# Designing a minibinder for O-acetylhomoserine sulfhydrylase

A leucine sits in a surface loop of our target, O-acetylhomoserine sulfhydrylase / O-succinylhomoserine sulfhydrylase, offering a greasy side chain at a site that is also rich in arginine. A 64-residue minibinder lays two helices across it. All structures and binding effects here are computed predictions, not laboratory measurements.

Target sequence: MTNSDDEIRDILLSTRRIAVVGASDRPSRPSFGVAAFLRERGYAVTPVNPGIAGLSLHGATVAANLDVAAPLDMVDVFRRSSEAGAAVDEAIRLGARSVWLQLGMVDGAAGERARAAGLRFVQDRCPVIEWRRLGLPARIGAA

Starting binder: MSRNERIEALYFRAYARAIEIVARDADSPRARAARELVRAIYDLWDDPDISLDELERRYREILE

A model of the two together, with the target as the first chain:
């Protein structure tokens, strides 16, 4: 099921706390730039990556896992397709409001589980693209 | 370059370029092709039978 523009807008504008799973301290990685973009838009971004846990990134300490990053509004996932389902299931367990699988990542079965548990679900989208496409404000809360 | 390094480089370039193309016209055939290409590159990590050389060729045709 494909999200409508109104749903994408509502998810982005109602979110405050975002955990970025698969965060990276390397500027060449998409998760680096997207996390920075979200921080600039006013989101409270917690980078999640066990391999660099404890480092400072995007103004926050990198969390080793989603349990450490809770409480959560959105879980934003940058992982291989084979690992996406596990990240979605953890978001469900921790009571996130939404899960967002990044551009190129598709797991329809995980999406069905998330929606059945009451979460909103987005896949194969990038918040940077949607922000520009939908004309969202310079920072959350400004509109 | 190793296969994983080539996949990462292609993915990063295609992702950045797809952002530009989709931002100009999200519903164009080129924007659809760009998103499909990023998805295909993303699948390379889990499927060794997908041709990296073919996806690099498609990148040059669609996104450059």
């Amino acid at each position: 099921m494909t999200n409508s523009d109104d749903e994408i807008r509502d998810i982005l504008l109602s979110t405050r706390r975002i955990a970025v799973v698969g965060a990276s301290d390397r500027p060449s990685r998409p998760s680096f730039g997207v996390a920075a973009f979200l921080r600039e838009r006013g989101y409270a971004v917690t980078p999640v990556n066990p391999g660099i846990a404890g480092l400072s990134l995007h103004g926050a300490t990198v969390a080793a896992n989603l349990d450490v990053a809770a409480p959560l509004d959105m879980v934003d996932v940058f992982r291989r397709s084979s690992e996406a389902g596990a990240a979605v299931d953890e978001a469900i367990r921790l009571g996130a409001r939404s899960v967002w699988l990044q551009l190129g990542m598709v797991d329809g079965a995980a999406g069905e589980r998330a929606r059945a548990a009451g979460l909103r679900f987005v896949q194969d989208r990038c918040p940077v693209i949607e922000w520009r496409r939908l004309g969202l404000p310079a920072r959350i809360g400004a509109a | 370059m190793s296969r994983n390094e080539r996949i990462e480089a292609l993915y990063f370039r295609a992702y950045a370029r797809a952002i530009e193309i989709v931002a100009r016209d999200a519903d164009s055939p080129r924007a659809r092709a760009a998103r499909e290409l990023v998805r295909a590159i993303y699948d390379l990590w889990d499927d060794p039978d997908i041709s990296l050389d073919e996806l690099e060729r498609r990148y040059r045709e669609i996104l450059e």

Each mutant is made from, and compared with, the reference: the best design so far, initially the starting binder.

## E8A

How does E8A rate as a change to binding? Harmful, the prediction says. In the binder's first helix, E8 forms a salt bridge with the target's R29. Alanine has neither the charge nor the reach to replace it, which may be why the mutant cannot be placed reliably on the target.

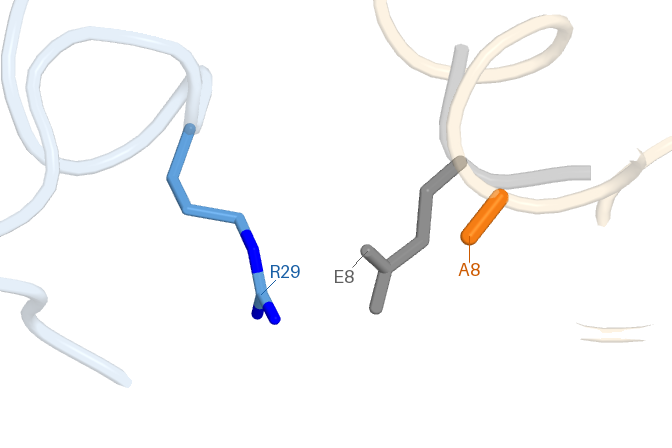
E8A beside the target's R29, with the old side chain in gray, the new one in orange and the target in blue. Throughout, dashed lines are the polar contacts of just the one model drawn; some don't hold up in repeat predictions, and the text doesn't count them.

## Y42R

Would Y42R disrupt binding to the target? No, predicted binding looks undisturbed. Y42, in the binder's second helix, lies against the target's R79, R80, S81, G104 and M105 and hydrogen-bonds to the R79 backbone. Arginine instead rests on the target's G104 and V106, and the binder shifts, gaining some contacts elsewhere and losing others. The trade appears to even out, and the reference keeps its tyrosine.

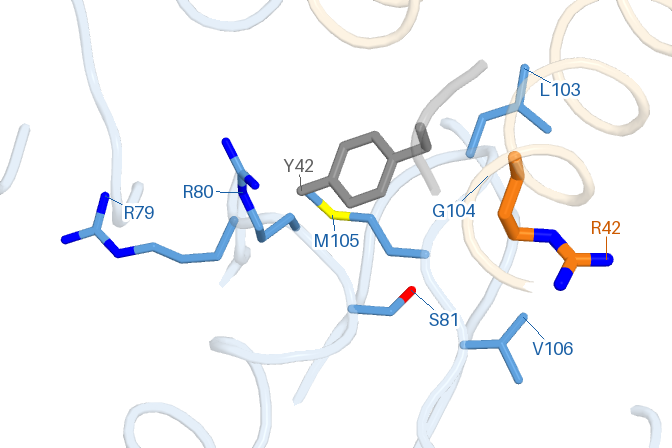
Y42R with target residues R79 to S81 and L103 to V106.

## E8I

Is the E8I mutant a poorer binder than the reference? Yes, it is predicted to be poorer. Isoleucine is bulkier than alanine but no more able to form a salt bridge with the target's R29, and again no convincing bound arrangement emerges. Hydrophobic bulk seems no substitute for charge here.

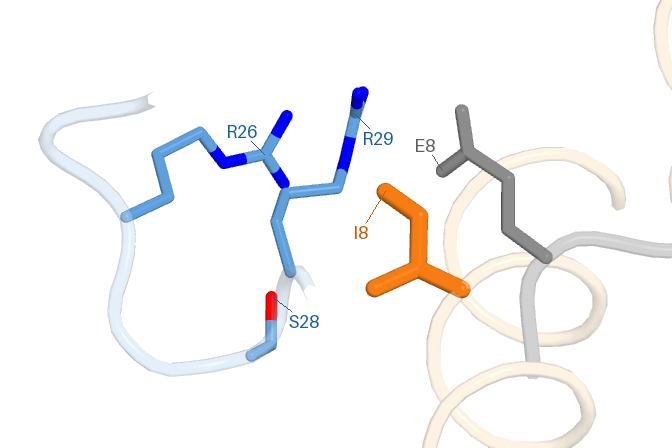
E8I near the target's R26, S28 and R29.

## R39M

What does R39M do for binding? It is expected to do harm. The binder's R39, in the second helix, leans on the target's G104 and V106. Methionine is also long and flexible, yet the mutant's placement becomes uncertain. Arginine's charged tip may matter, though these packing contacts don't show why.

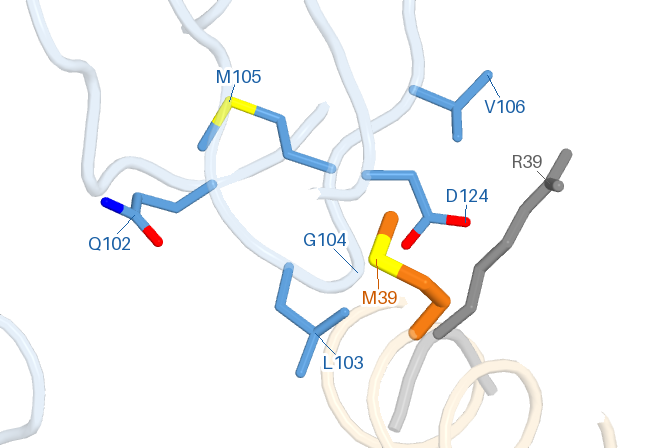
R39M overlaid on the reference pose, with the target's G104, V106 and D124.

## D46Y

Would D46Y disrupt binding? Yes, modelled binding suffers. Further along the binder's second helix, D46 hydrogen-bonds to the target's S82. With tyrosine, no dependable pose is found. A large neutral ring is plausibly a poor replacement for a small acid at this polar spot.

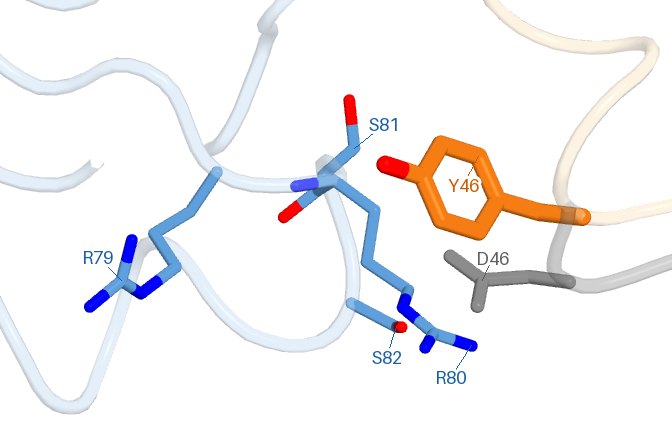
D46Y beside target residues R79 to S82.

## V38D

Does V38D make a poorer binder than the reference? Yes, a poorer one by prediction. V38, in the binder's second helix, makes hydrophobic contact with the target's loop leucine, L103. Aspartate leaves the binding mode unresolved, probably because pressing a charge against a nonpolar surface costs it water and offers little in return.

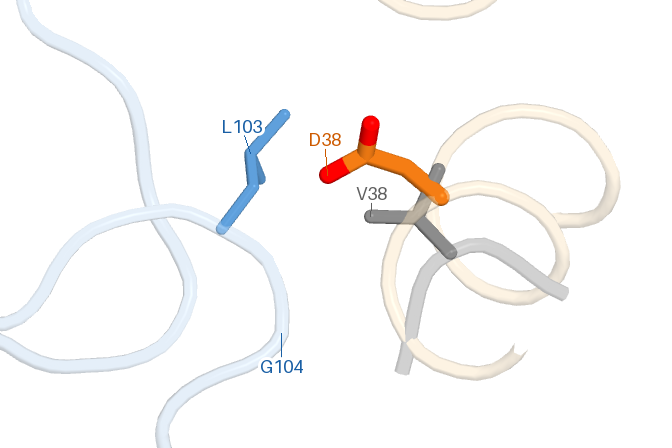
V38D next to the target's L103 and G104.

## A26Y

How does A26Y rate as a change to binding? Beneficial, the prediction says. A26, in a binder loop, touches the target's R133. Tyrosine instead lies against the target's R125 and hydrogen-bonds to the backbone of neighboring D124. A broad ring with a polar tip seems to give the loop a grip that a methyl group cannot. This mutant becomes the reference.

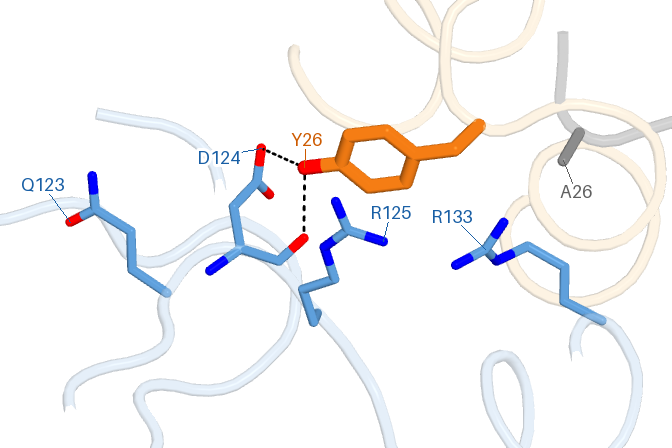
A26Y with the target's Q123, D124, R125 and R133.

## D46W

Would D46W disrupt binding to the target? Yes, and the predicted loss is large. In the updated reference, the binder's D46 nestles against the target's R80 and forms a salt bridge with it. Tryptophan cannot supply that charge, and the mutant has no trustworthy pose. As with tyrosine, both the missing acid and the added bulk could be responsible.

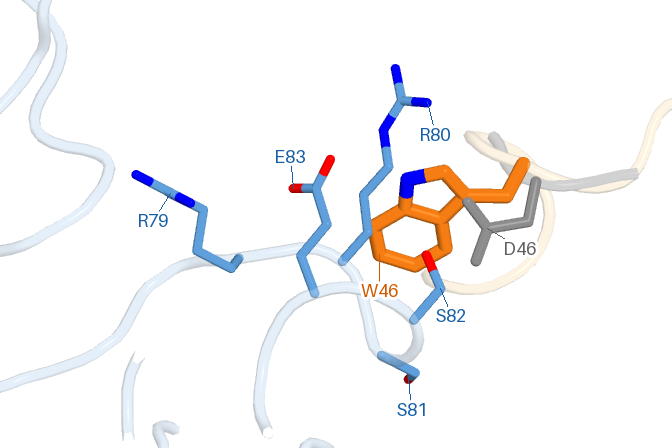
D46W overlaid on the reference pose, beside target residues R79 to E83.

## V22F

Is the V22F mutant a poorer binder than the reference? Yes, it is computed to be poorer. V22, in the binder's first helix, sits against the target's I129, and so does phenylalanine. The binder's R39 even gains a salt bridge to the target's D124. The contacts don't explain the decline, though the ring may be too big to fit comfortably.

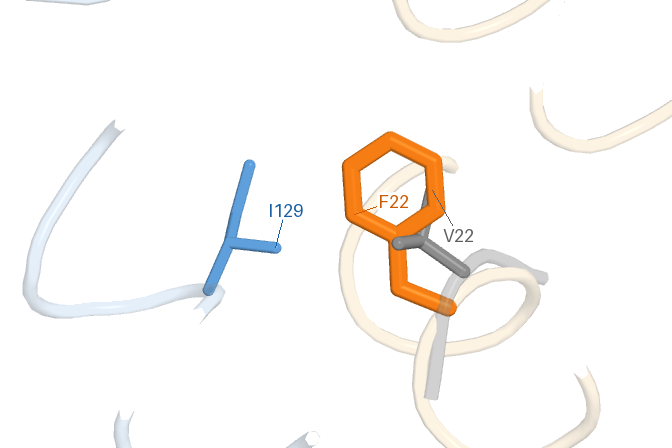
V22F against the target's I129, with the reference binder overlaid on the mutant's pose.

## Y42F

What does Y42F do for binding? Its predicted effect is about neutral. In the current reference, the binder's Y42 covers the target's G104 and M105 and hydrogen-bonds to the L103 backbone. Phenylalanine loses that bond, keeps the packing and also touches the target's R80. The hydroxyl looks dispensable, but with no clear gain the reference stays as it is.

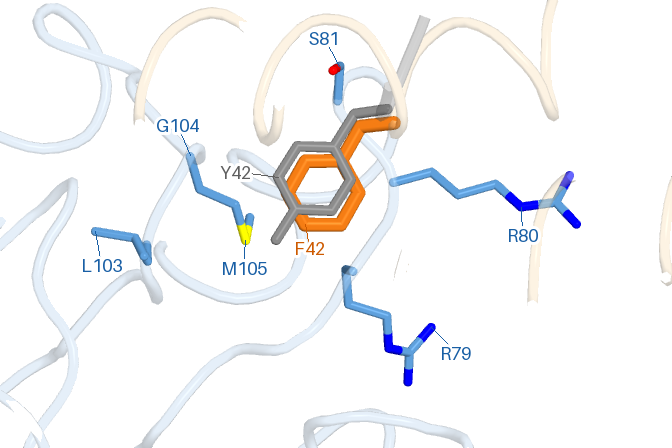
Y42F with target residues R79 to S81 and L103 to M105.

## E8Q

Would E8Q disrupt binding? Yes, predicted binding weakens. The binder's E8 now forms salt bridges with the target's R26 and R29 and a hydrogen bond with its S28. Glutamine only grazes R29, and a new salt bridge from the binder's R39 to the target's D124 does not make up the difference. Because glutamine is nearly glutamate's shape, this comparison points to charge as the important property.

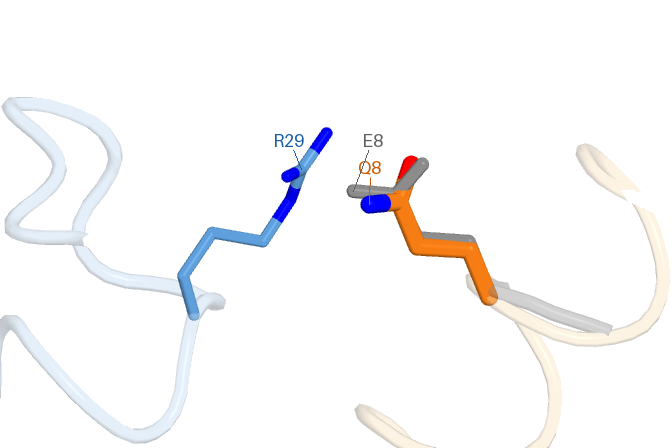
E8Q beside the target's R29, with the reference binder overlaid on the mutant's pose.

## E8I on the A26Y background

Is E8I a poorer binder than the reference when both carry A26Y? Yes, it is predicted to be far poorer. Isoleucine can reproduce none of glutamate's polar bonds to the target's R26, S28 and R29, and the mutant cannot be positioned with confidence. The binder's loop tyrosine apparently cannot compensate.

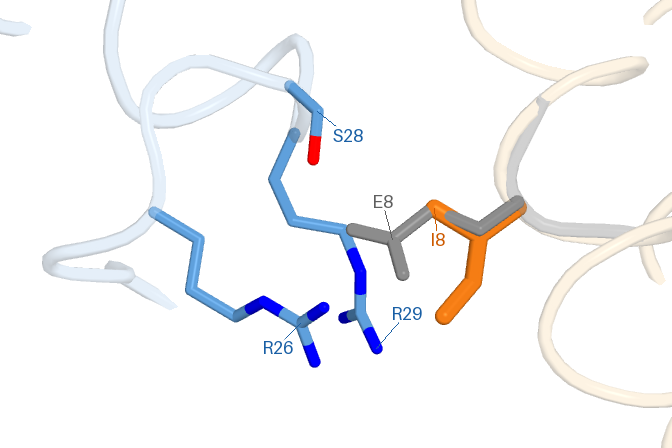
E8I overlaid on the reference pose, near the target's R26, S28 and R29.

## I19F

How does I19F rate as a change to binding? Beneficial, as modelled. I19, in the binder's first helix, meets V128 and I129 on a target helix. Phenylalanine keeps both and reaches the target's C126, which the binder's Y15 gives up. Meanwhile the binder's A23 settles against the target's I129. The larger ring probably covers this hydrophobic patch more fully. I19F joins A26Y in the reference.

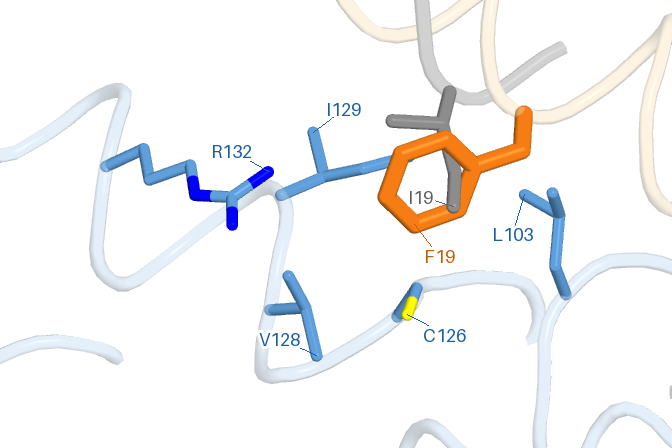
I19F among the target's L103, C126, V128, I129 and R132.

## F12E

Would F12E disrupt binding to the target? No, it enhances predicted binding. F12, in the binder's first helix, simply rests on the target's S28. Glutamate keeps that contact, hydrogen-bonds to the serine and forms salt bridges with the target's R26 and R29. An acid seems a better match for this positively charged loop.

Elsewhere, the binder's E8 loses its bridge to the target's R26, while binder residues Y11 and Y42 gain, respectively, packing against the target's R29 and a backbone hydrogen bond to its S81. F12E is carried forward.

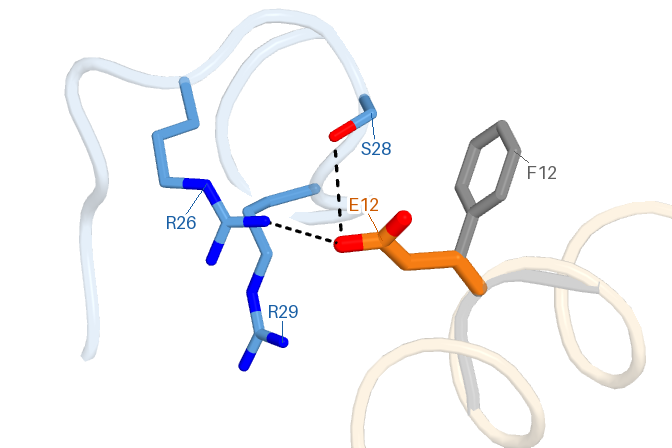
F12E facing the target's R26, S28 and R29.

## E12Y

Is the E12Y mutant a poorer binder than the reference? Yes, it is expected to bind less well. Tyrosine merely brushes the target's S28 and R29, giving up glutamate's salt bridges and hydrogen bond. The binder's Y11 also loses the target's R29, and the binder's Y42 backbone lets go of the target's S81. With both aromatics trailing glutamate, charge seems to count for more than surface area here.

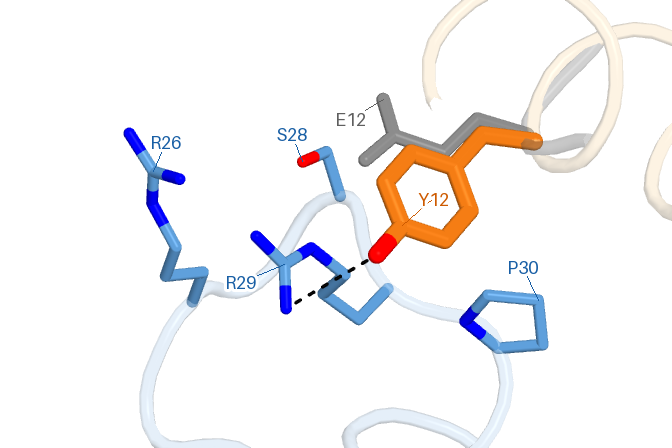
E12Y with the target's R26, S28, R29 and P30.

## V22I

What does V22I do for binding? It is predicted to do harm. Isoleucine touches the target's L103 and I129, just as valine now does, but its neighbors rearrange. The binder's A23 loses contact with I129. The binder's Y26 trades its bond to the target's D124 backbone and its packing on R125 for hydrogen bonds to the target's R125 and E130 and contact with I129. Even one extra carbon may unsettle this region, so valine stays.

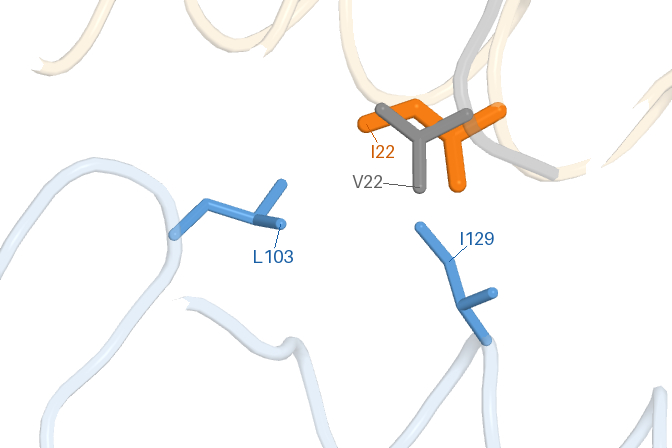
V22I beside the target's L103 and I129.

## The best design

The best design of the series carries F12E/I19F/A26Y. It is predicted to bind far better than the starting binder, and its interface is modelled with confidence.

Final binder: MSRNERIEALYERAYARAFEIVARDYDSPRARAARELVRAIYDLWDDPDISLDELERRYREILE

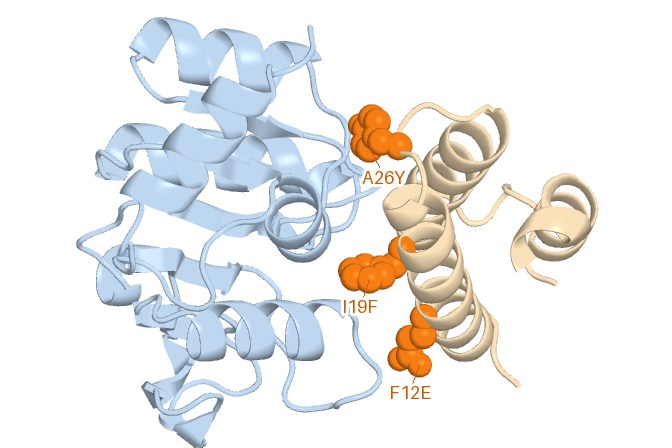
The final complex, with the target in pale blue, the binder in pale orange and the F12E/I19F/A26Y side chains as orange spheres.

## What this target wants from a binder

The predictions favor acids opposite the target's arginine-bearing loops: glutamates at binder positions 8 and 12 for the target's R26 to R29 stretch, and aspartate at binder position 46 for the target's R80 and S82. Every uncharged alternative tried at these positions does worse, even glutamine at 8.

Between those polar anchors, they favor hydrophobic side chains of well-matched size. Phenylalanine at binder position 19 suits the target's C126, V128 and I129, whereas position 22 does better with valine than with either larger residue tried. In the binder's loop, tyrosine at 26 reaches the target's D124 and R125.

Along the target's L103 to V106 loop, the predictions favor keeping the binder's V38 and R39, and avoiding aspartate at the former and methionine at the latter. Binder position 42 is more forgiving despite its broad contact, accepting phenylalanine or arginine with little predicted change.